The starting design was an 84-residue minibinder against a LytTR family transcriptional regulator from Erysipelotrichales, possibly a single domain of that protein. All structures and binding effects described here were computed, and none was measured.

Target sequence: MKILAHNQNISILQEKFQRYNDLDVVLVERGLDFQGVAYVFDMQHLEEVEAYLQSLETSALVIYGKKNQRIYKIDVYKIVYIEGFSKEAYIHTMDEQYEIKEKLYELEERLFDYGFVRISKSLIINCRMIESLEPLLNMKYRIYLKNGEYVELTRNYIASFKKYLKMR

Starting design: GIRIHLESKEELRAFLRFNIRALKEAAERQDLNMNYSIFEKDPESMSEYDIERLVRRYVYYVLGASRVSIEFDGDSLTLIIERR

A model of the two together, with the target as the first chain:
């Protein structure tokens, strides 16, 4: 990772974004000249910069899935949700599903830092693929996903889901 | 194991409607946290992806099976269901 910023800001930026040093990306503080592809940022909006860096980090992760006896390399950022059925698990993209060898608990652990949250015994969702939330009767929520699907979040998982998203 | 074979579009559509009714009843009875959006699709317009999602959920949540093999052949569908 390369950072082009005013001298007084360089140390702060390097410390804050140290986790992302291996990413092939250029960050340029607004007002500086850079010839090339770069993400231009302001010091007042560093949360947007970190969201961008996190999205690049997840785009470098892959999972191998099986469909029709073929093995596919699936980019993690394309995953909408992961669904488990006892001994089998499936990743779902916008319009396809792939059988995977991993179990939900393995993926929950592996993908925790990349915006994936387990919301039931059978479901892990990609929080980046949430479109909206709708409160329902009896303290339930409906989670609308960007692929046009929705899932229902029951009472037993509401607290952990809110904690993961830091919703209070 | 249980084997189910559906020979025609009419048999398949009837089976899918039955799957939807049975799965809705199980979801309400058991307060399941699952993907409900498939219930809004018309069986006549379901893709193979839609059918696989519906049937796999039916087999798991209603029949309590651990594995299902789903095979499409023209207008026919074969399910091979293994118990836990």
């Amino acid at each position: 990772m390369k950072i082009l910023a005013h001298n007084q800001n360089i140390s702060i930026l390097q410390e804050k974004f140290q986790r992302y040093n291996d990413l092939d990306v250029v960050l340029v503080e607004r007002g500086l000249d850079f010839q090339g592809v770069a993400y231009v940022f302001d010091m007042q909006h560093l949360e947007e910069v970190e969201a961008y860096l996190q999205s690049l980090e997840t785009s470098a992760l892959v999972i191998y899935g099986k469909k029709n006896q073929r093995i596919y390399k699936i980019d993690v950022y394309k995953i909408v949700y992961i669904e488990g059925f006892s001994k089998e698990a499936y990743i779902h993209t916008m319009d396809e599903q792939y059988e995977i060898k991993e179990k939900l608990y393995e993926l929950e652990e592996r993908l925790f830092d990349y915006g994936f949250v387990r919301i039931s015994k059978s479901l892990i969702i990609n929080c980046r693929m949430i479109e909206s939330l709708e409160p329902l009767l009896n303290m339930k929520y409906r989670i609308y996903l960007k692929n046009g699907e929705y899932v229902e979040l029951t009472r037993n998982y509401i607290a952990s889901f809110k904690k993961y998203l830091k919703m209070r | 194991g249980i084997r189910i074979h559906l020979e025609s579009k009419e048999e398949l559509r009837a089976f899918l409607r039955f799957n939807i009714r049975a799965l809705k009843e199980a979801a309400e009875r058991q307060d399941l946290n699952m993907n409900y959006s498939i219930f809004e699709k018309d069986p006549e317009s379901m893709s193979e992806y839609d059918i696989e999602r519906l049937v796999r959920r039916y087999v798991y949540y209603v029949l309590g099976a651990s594995r299902v093999s789903i095979e499409f052949d023209g207008d026919s569908l074969t399910l091979i269901i293994e118990r836990r």

The binder laid helix 3 across the target's strands. Binder Y49 sat against target H92 and D95 to Q97, and binder R53 formed a salt bridge with target E149. Binder R56, R57 and Y60 gathered around target F85. To one side, the loop carrying binder N33 and N35 reached target S120 and E149, and helix 2 rested on target Y150. From strand 2, binder R67 paired with target E88 and E99.

Each variant was built from, and compared with, the best design so far, called the incumbent. All substitutions were in the binder.

## Y61T

Y61, in helix 3, only grazed target S122. Replacing it with threonine was predicted to weaken binding, and the variant could not be placed reliably on the target. So faint a contact does not explain this. Threonine branches close to the backbone and suits helices poorly, so the cost may have been to the binder's own structure.

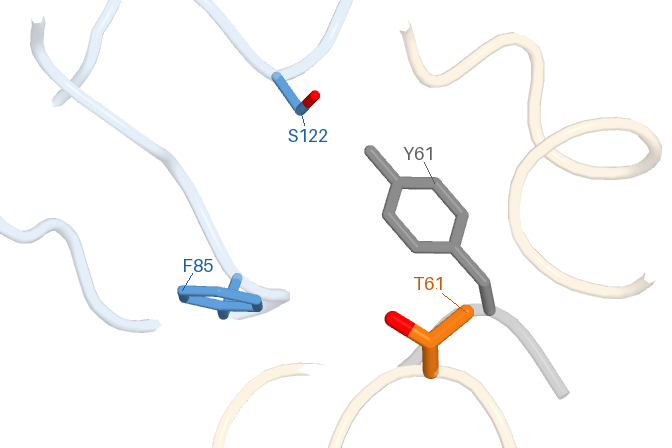
Y61T near target F85 and S122, with the old side chain in gray, the new one in orange and target residues in blue. In every panel, a dashed line is a polar contact in that particular model; the description keeps to bonds found in a majority of the models.

## R57Y

R57, in helix 3, formed a salt bridge with target E83, hydrogen-bonded to target Y81 and lay against target F85. With tyrosine there, predicted binding was about the same, and the incumbent stayed. Y57 hydrogen-bonded to target E83 and rested against both that residue and F85, but gave up the salt bridge and the bond to Y81. The exchange appears to have been roughly even.

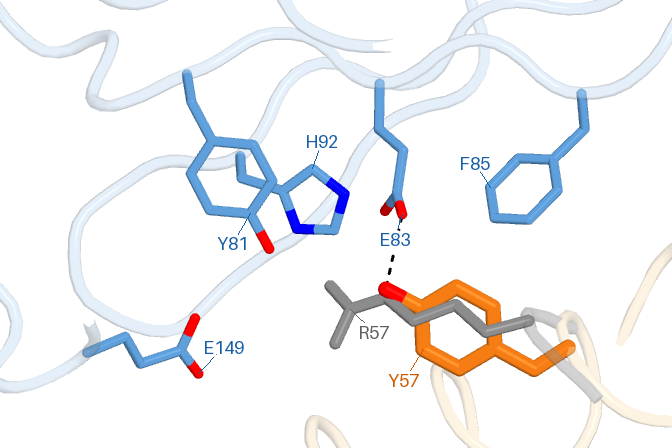
R57Y with target Y81, E83, F85, H92 and E149.

## N33D

N33, in the loop before helix 2, touched target S120 and hydrogen-bonded to the backbone of target I119 and E152. Aspartate was predicted to strengthen binding, and this variant became the incumbent.

D33 bonded instead to target S120 and the backbone of target K121, while its own backbone bonded to target S122. Aspartate is about the size of asparagine, but both of its side-chain oxygens accept hydrogen bonds. That probably suits a target loop offering hydroxyls, backbone amides and a nearby lysine.

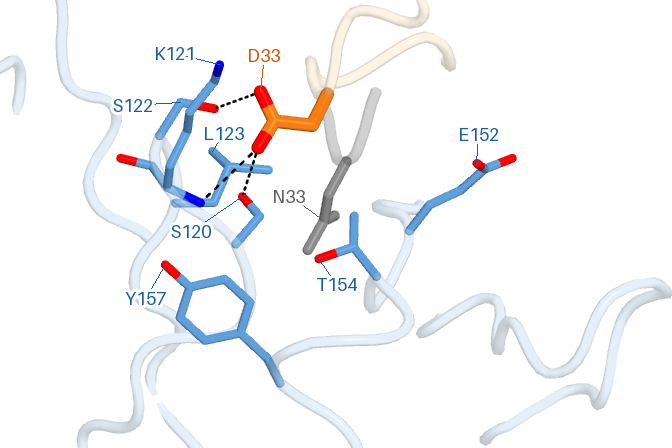
N33D beside target S120, K121, S122, L123 and E152.

## Y36K, V55A and R57Y

Y36, in helix 2, now only brushed target Y150 and E152. In helix 3, V55 had no lasting contact with the target, and R57 still engaged target Y81, E83 and F85. The predicted effect of the three substitutions was positive, and all were carried forward.

K36 remained marginal, A55 stayed off the interface, and Y57 again met target E83 and F85. Elsewhere, binder K41 gained a salt bridge with target E149 and binder Y49 regained packing against target H92. Less favorably, binder D50 approached the like charge of target E149, and binder E52 lost a salt bridge with target K67. R57Y had been neutral in an earlier background, and the gain cannot be assigned to any one substitution.

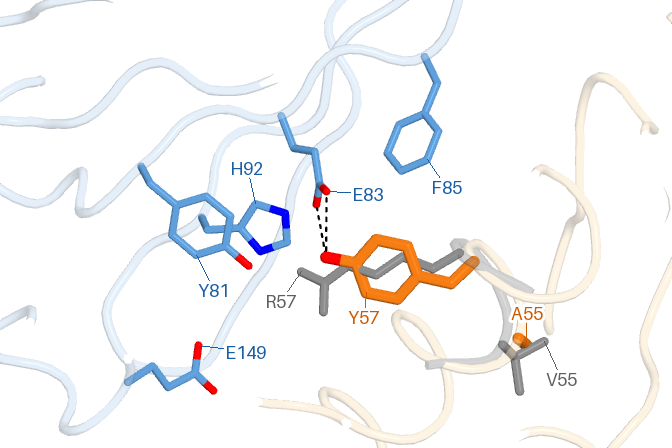
R57Y and V55A, with target Y81, E83, F85, H92 and E149.

## E52D and R56W

Both positions lie in helix 3. E52 hydrogen-bonded to target Q97, while R56 lay across target F85 and Y90 and bonded to target Y90 and Q97. The pair was predicted to destabilize the complex severely, and no dependable binding mode emerged. Aspartate may have been too short to reach target Q97, and tryptophan too bulky and rigid to follow arginine's path.

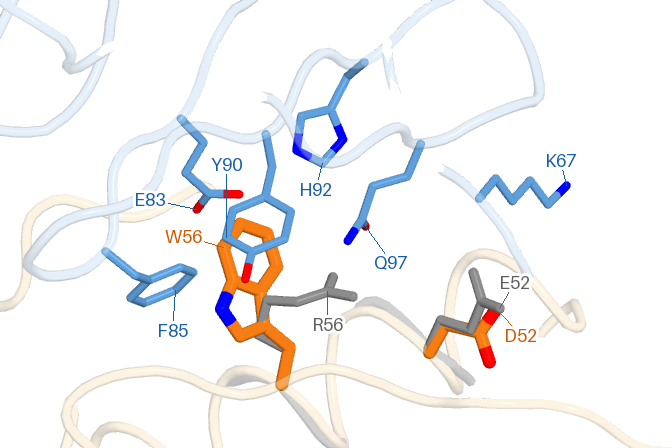
R56W and E52D among target K67, F85, Y90, H92 and Q97.

## D33L and Y49F

D33 was hydrogen-bonded into the target's S120 to S122 loop. Y49, in helix 3, bonded to target H92 and nestled against target D95, E96 and Q97. This variant was predicted to weaken binding greatly, and its position on the target was uncertain. Both substitutions removed side-chain oxygens from polar surroundings, so either or both could have been responsible.

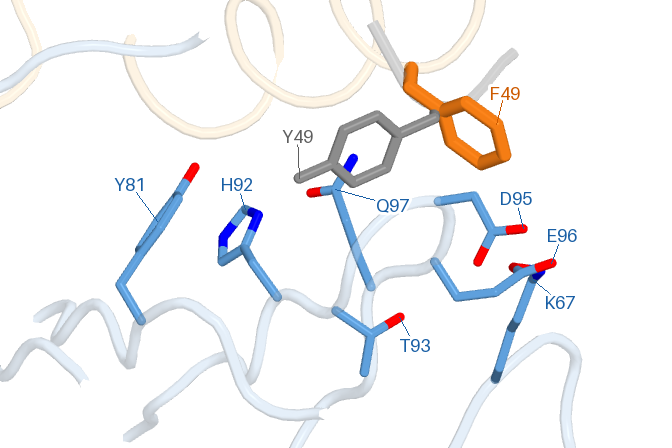
Y49F with target H92, T93, D95, E96 and Q97.

## M34F and L77A

M34, in the loop beside D33, lightly touched target E83, S122 and L123. L77, in strand 3, made no regular contact with the target. Together the substitutions were predicted to stabilize the complex, and the variant became the incumbent.

F34 only skimmed target E83 and L123, and A77 remained outside the interface. The backbone of binder N35 gained a hydrogen bond to target E83, while binder R56 lost its bond to target Y90. The loop may have settled into a better position, though the contacts do not show which substitution helped.

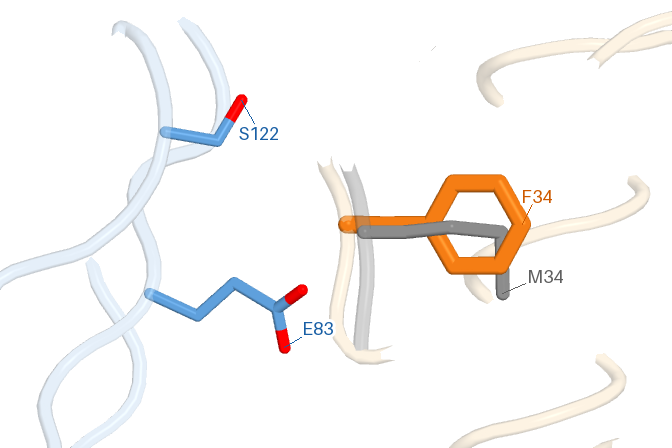
M34F near target E83 and S122.

## K36R and E52V

K36, in helix 2, was at the fringe of target Y150 and E152, and E52 hydrogen-bonded to target Q97. The predicted effect was negative, so the incumbent stood. R36 had no persistent target contact, and V52 merely grazed target Q97, although binder Y61 gained packing against target F85. Valine's side chain cannot hydrogen-bond, so losing the link to target Q97 is a plausible cause, but it was not tested alone.

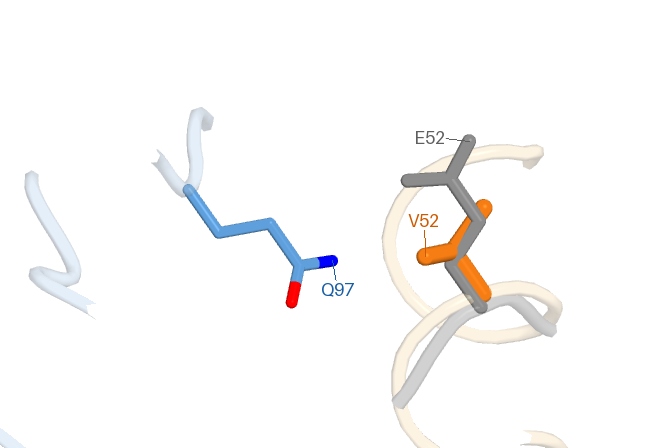
E52V beside target Q97.

## D33Y and R56I

D33 held the target's S120 to S122 loop, and R56 covered target F85 and Y90 while bonding to target Q97. Changing both was predicted to weaken binding sharply, with no trustworthy placement of the binder. Tyrosine was probably too large for the site aspartate occupied, and isoleucine lacks arginine's reach and polar tip. Their effects could not be separated.

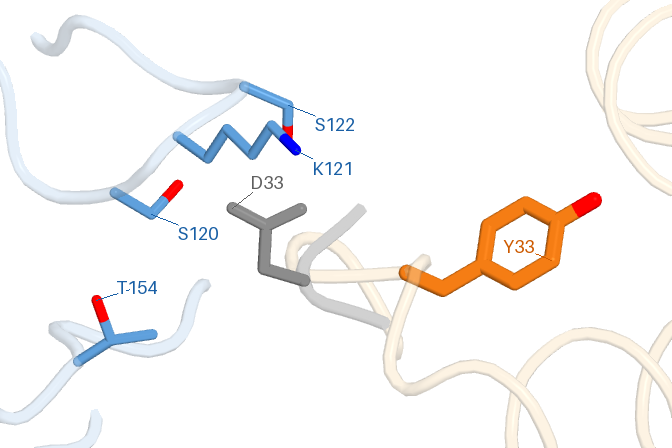
D33Y with target S120, K121, S122 and T154.

## Y49T and R56L

These helix 3 residues both reached target Q97, with Y49 also lying against target H92, D95 and E96, and R56 against target F85 and Y90. The predicted effect was strongly negative, and the modelled complex was too uncertain to interpret. Both replacements are shorter, which may have left the helix with too little hold on the target's strands.

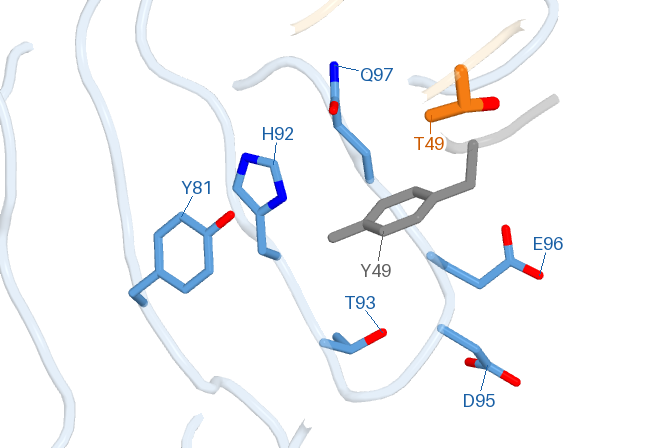
Y49T among target Y81, H92, D95, E96 and Q97.

## D31A, D33E and F34W

All three positions lie in the loop before helix 2. D31 formed a salt bridge with target K140, D33 bonded to target S120, K121 and S122, and F34 brushed target E83 and L123. The combination was predicted to destabilize the complex greatly, and no reliable arrangement was found. Alanine cannot form the salt bridge, glutamate keeps the charge but carries it farther out, and tryptophan adds bulk. Any of these could have disturbed the loop's fit.

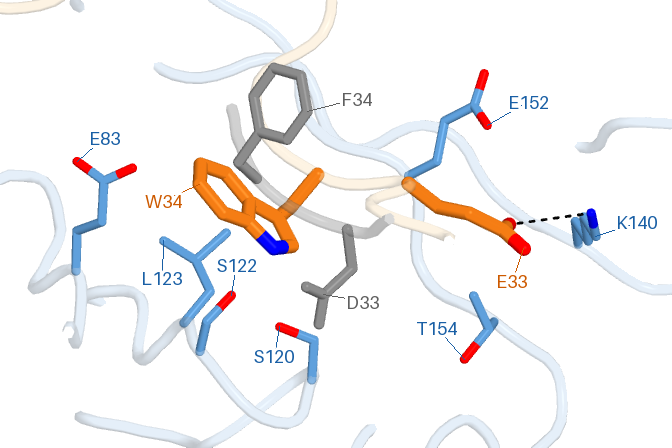
D33E and F34W near target E83, S120, S122, L123 and K140.

## I70V

I70, in strand 2, had no consistent contact with the target. Valine left predicted binding essentially unchanged and was not adopted. V70 also stayed clear of the target, and trimming one carbon from a strand-friendly side chain was apparently tolerated.

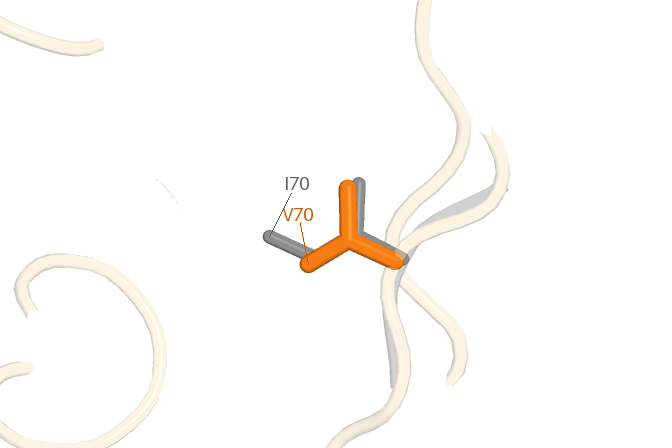
I70V, with no target residue near enough to be drawn.

## Y49A and R56K

Y49 sat against target H92 and D95 to Q97, and R56 spanned target F85, Y90 and Q97. This pair was predicted to weaken binding by a wide margin. A49 kept only a faint touch on target Q97, K56 contacted only target Y90, and binder R53 lost its packing against target H92. The likely reason was this broad loss of contact along helix 3.

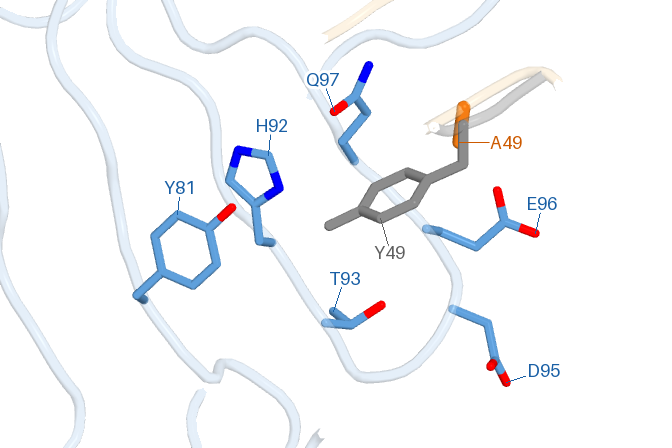
Y49A with target Y81, H92, D95, E96 and Q97.

## R56K

Here lysine was introduced alone, replacing the arginine that lay over target F85 and Y90 and bonded to target Q97. The predicted effect was strongly negative.

K56 kept target Y90 but lost F85 and Q97. Binder Y49 also lost its backbone bond to target Q97, and binder R53 its bond to target Y81, while binder D33 and Y61 gained contacts. Positive charge was evidently not enough. Arginine's flat guanidinium group can lie against aromatic rings while donating hydrogen bonds, a combination that lysine, leucine, isoleucine and tryptophan would all struggle to reproduce here. R56K could by itself account for the preceding result, leaving the cost of Y49A unknown.

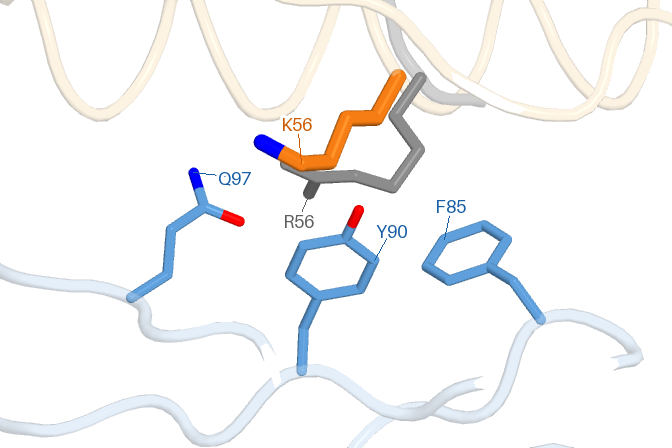
R56K with target F85, Y90 and Q97.

## K24R and S69E

Neither K24, in helix 1, nor S69, in strand 2, made sustained contact with the target. The two substitutions were predicted to strengthen binding, and both passed into the new incumbent. R24 and E69 did not engage the target steadily either, though the backbone of binder D33 gained a hydrogen bond to target S122. The contacts offer little explanation, and the effect may have been indirect.

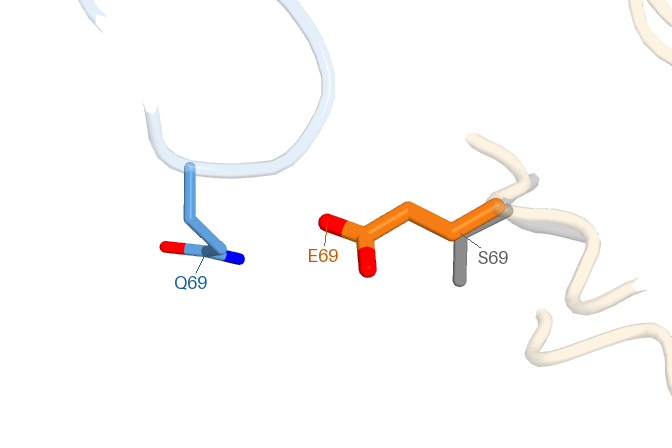
The binder's S69E substitution near target Q69.

## K41Y and E69D

K41, in the loop after helix 2, formed a salt bridge with target E149, while E69 lay off the interface. The variant was predicted to destabilize the complex considerably. Y41 still hydrogen-bonded to target E149, and D69 formed no lasting contact. Losing the positive charge may have mattered because binder D50 also lay near that glutamate. However, aspartate is a poor strand former, so E69D may have contributed.

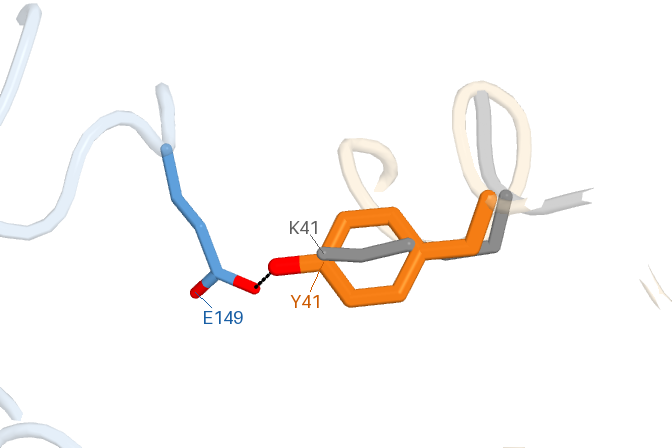
K41Y beside target E149.

## E7P and N35A

E7 sat in a loop with no regular target contact. N35, in the loop before helix 2, hydrogen-bonded to target Y81 and E149, touched target V151 and bonded through its backbone to target E83. The predicted effect was strongly negative, and the binder's placement became uncertain. Alanine cannot make asparagine's side-chain bonds, which is a likely cause, but proline could also have strained the binder's backbone.

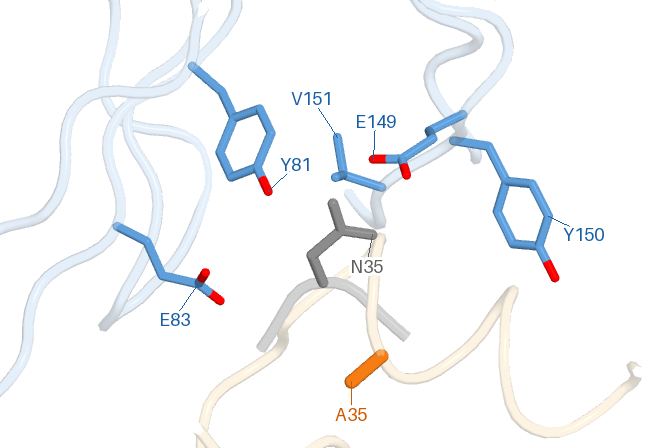
N35A, with the variant laid onto the earlier design's pose, among target Y81, E83, E149, Y150 and V151.

## S8N and S66E

S8, in a loop, lay outside the interface, and S66, in strand 2, just reached target E88. The predicted effect was about neutral, and the incumbent was retained. N8 stayed off the target, E66 leaned against target K87 without forming a salt bridge, and binder D33 lost its packing against target S120. These small shifts seem to have made little net difference.

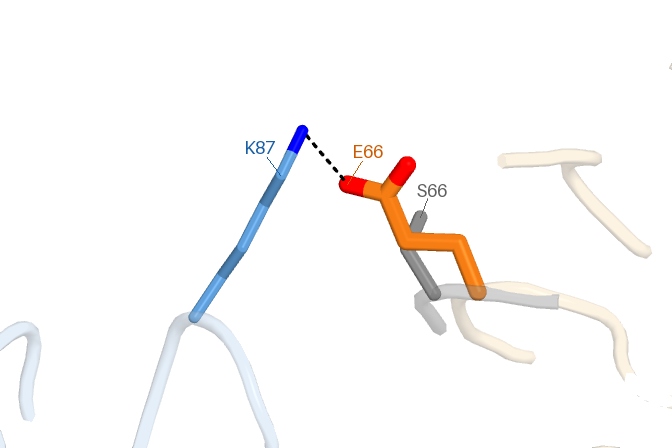
S66E beside target K87.

## The final design and what the target favors

The best design overall was the incumbent established by K24R and S69E, which also carried N33D, M34F, Y36K, V55A, R57Y and L77A. It was predicted to bind far more strongly than the starting design, and its interface was modelled with confidence.

Final design: GIRIHLESKEELRAFLRFNIRALREAAERQDLDFNKSIFEKDPESMSEYDIERLARYYVYYVLGASRVEIEFDGDSATLIIERR

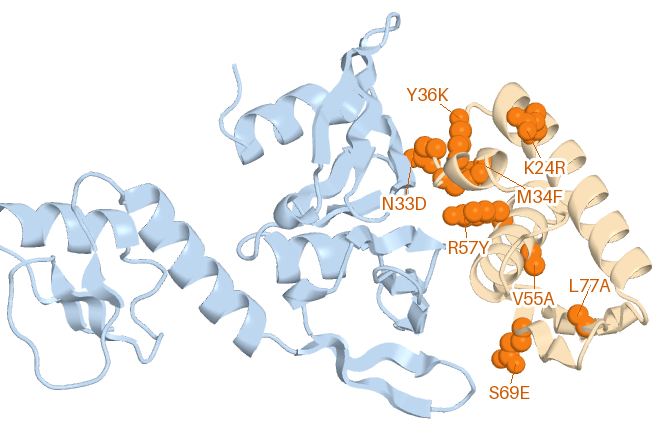
The final complex, with the target in pale blue, the binder in pale orange and side chains that differ from the start as orange spheres.

The predictions most clearly favored two residues, each tested by a single substitution. One was aspartate at binder position 33, a short, charged hydrogen-bond acceptor for the target's S120 to S122 loop. The other was arginine at binder position 56, lying over target F85 and Y90 and reaching Q97.

Other preferences rested on contacts and combined substitutions, and were less certain. Binder Y49 supplied a ring and hydroxyl for target H92 and its neighbors, and binder E52 a long polar side chain for target Q97. Binder N35 bridged target Y81 and E149, with binder K41 and R53 providing positive charge for that glutamate. Binder Y57 and Y60 covered target F85, although arginine did about as well at 57. At the edges, binder D31 paired with target K140, binder E40 bonded to target Y150, and binder R67 paired with target E88 and E99.

The predictions argued against replacing binder R56, even with lysine, and against threonine at position 61. More tentatively, they disfavored larger or hydrophobic residues at 33, stripping the polar groups from 35, 49 or 52, and removing the charge at 41.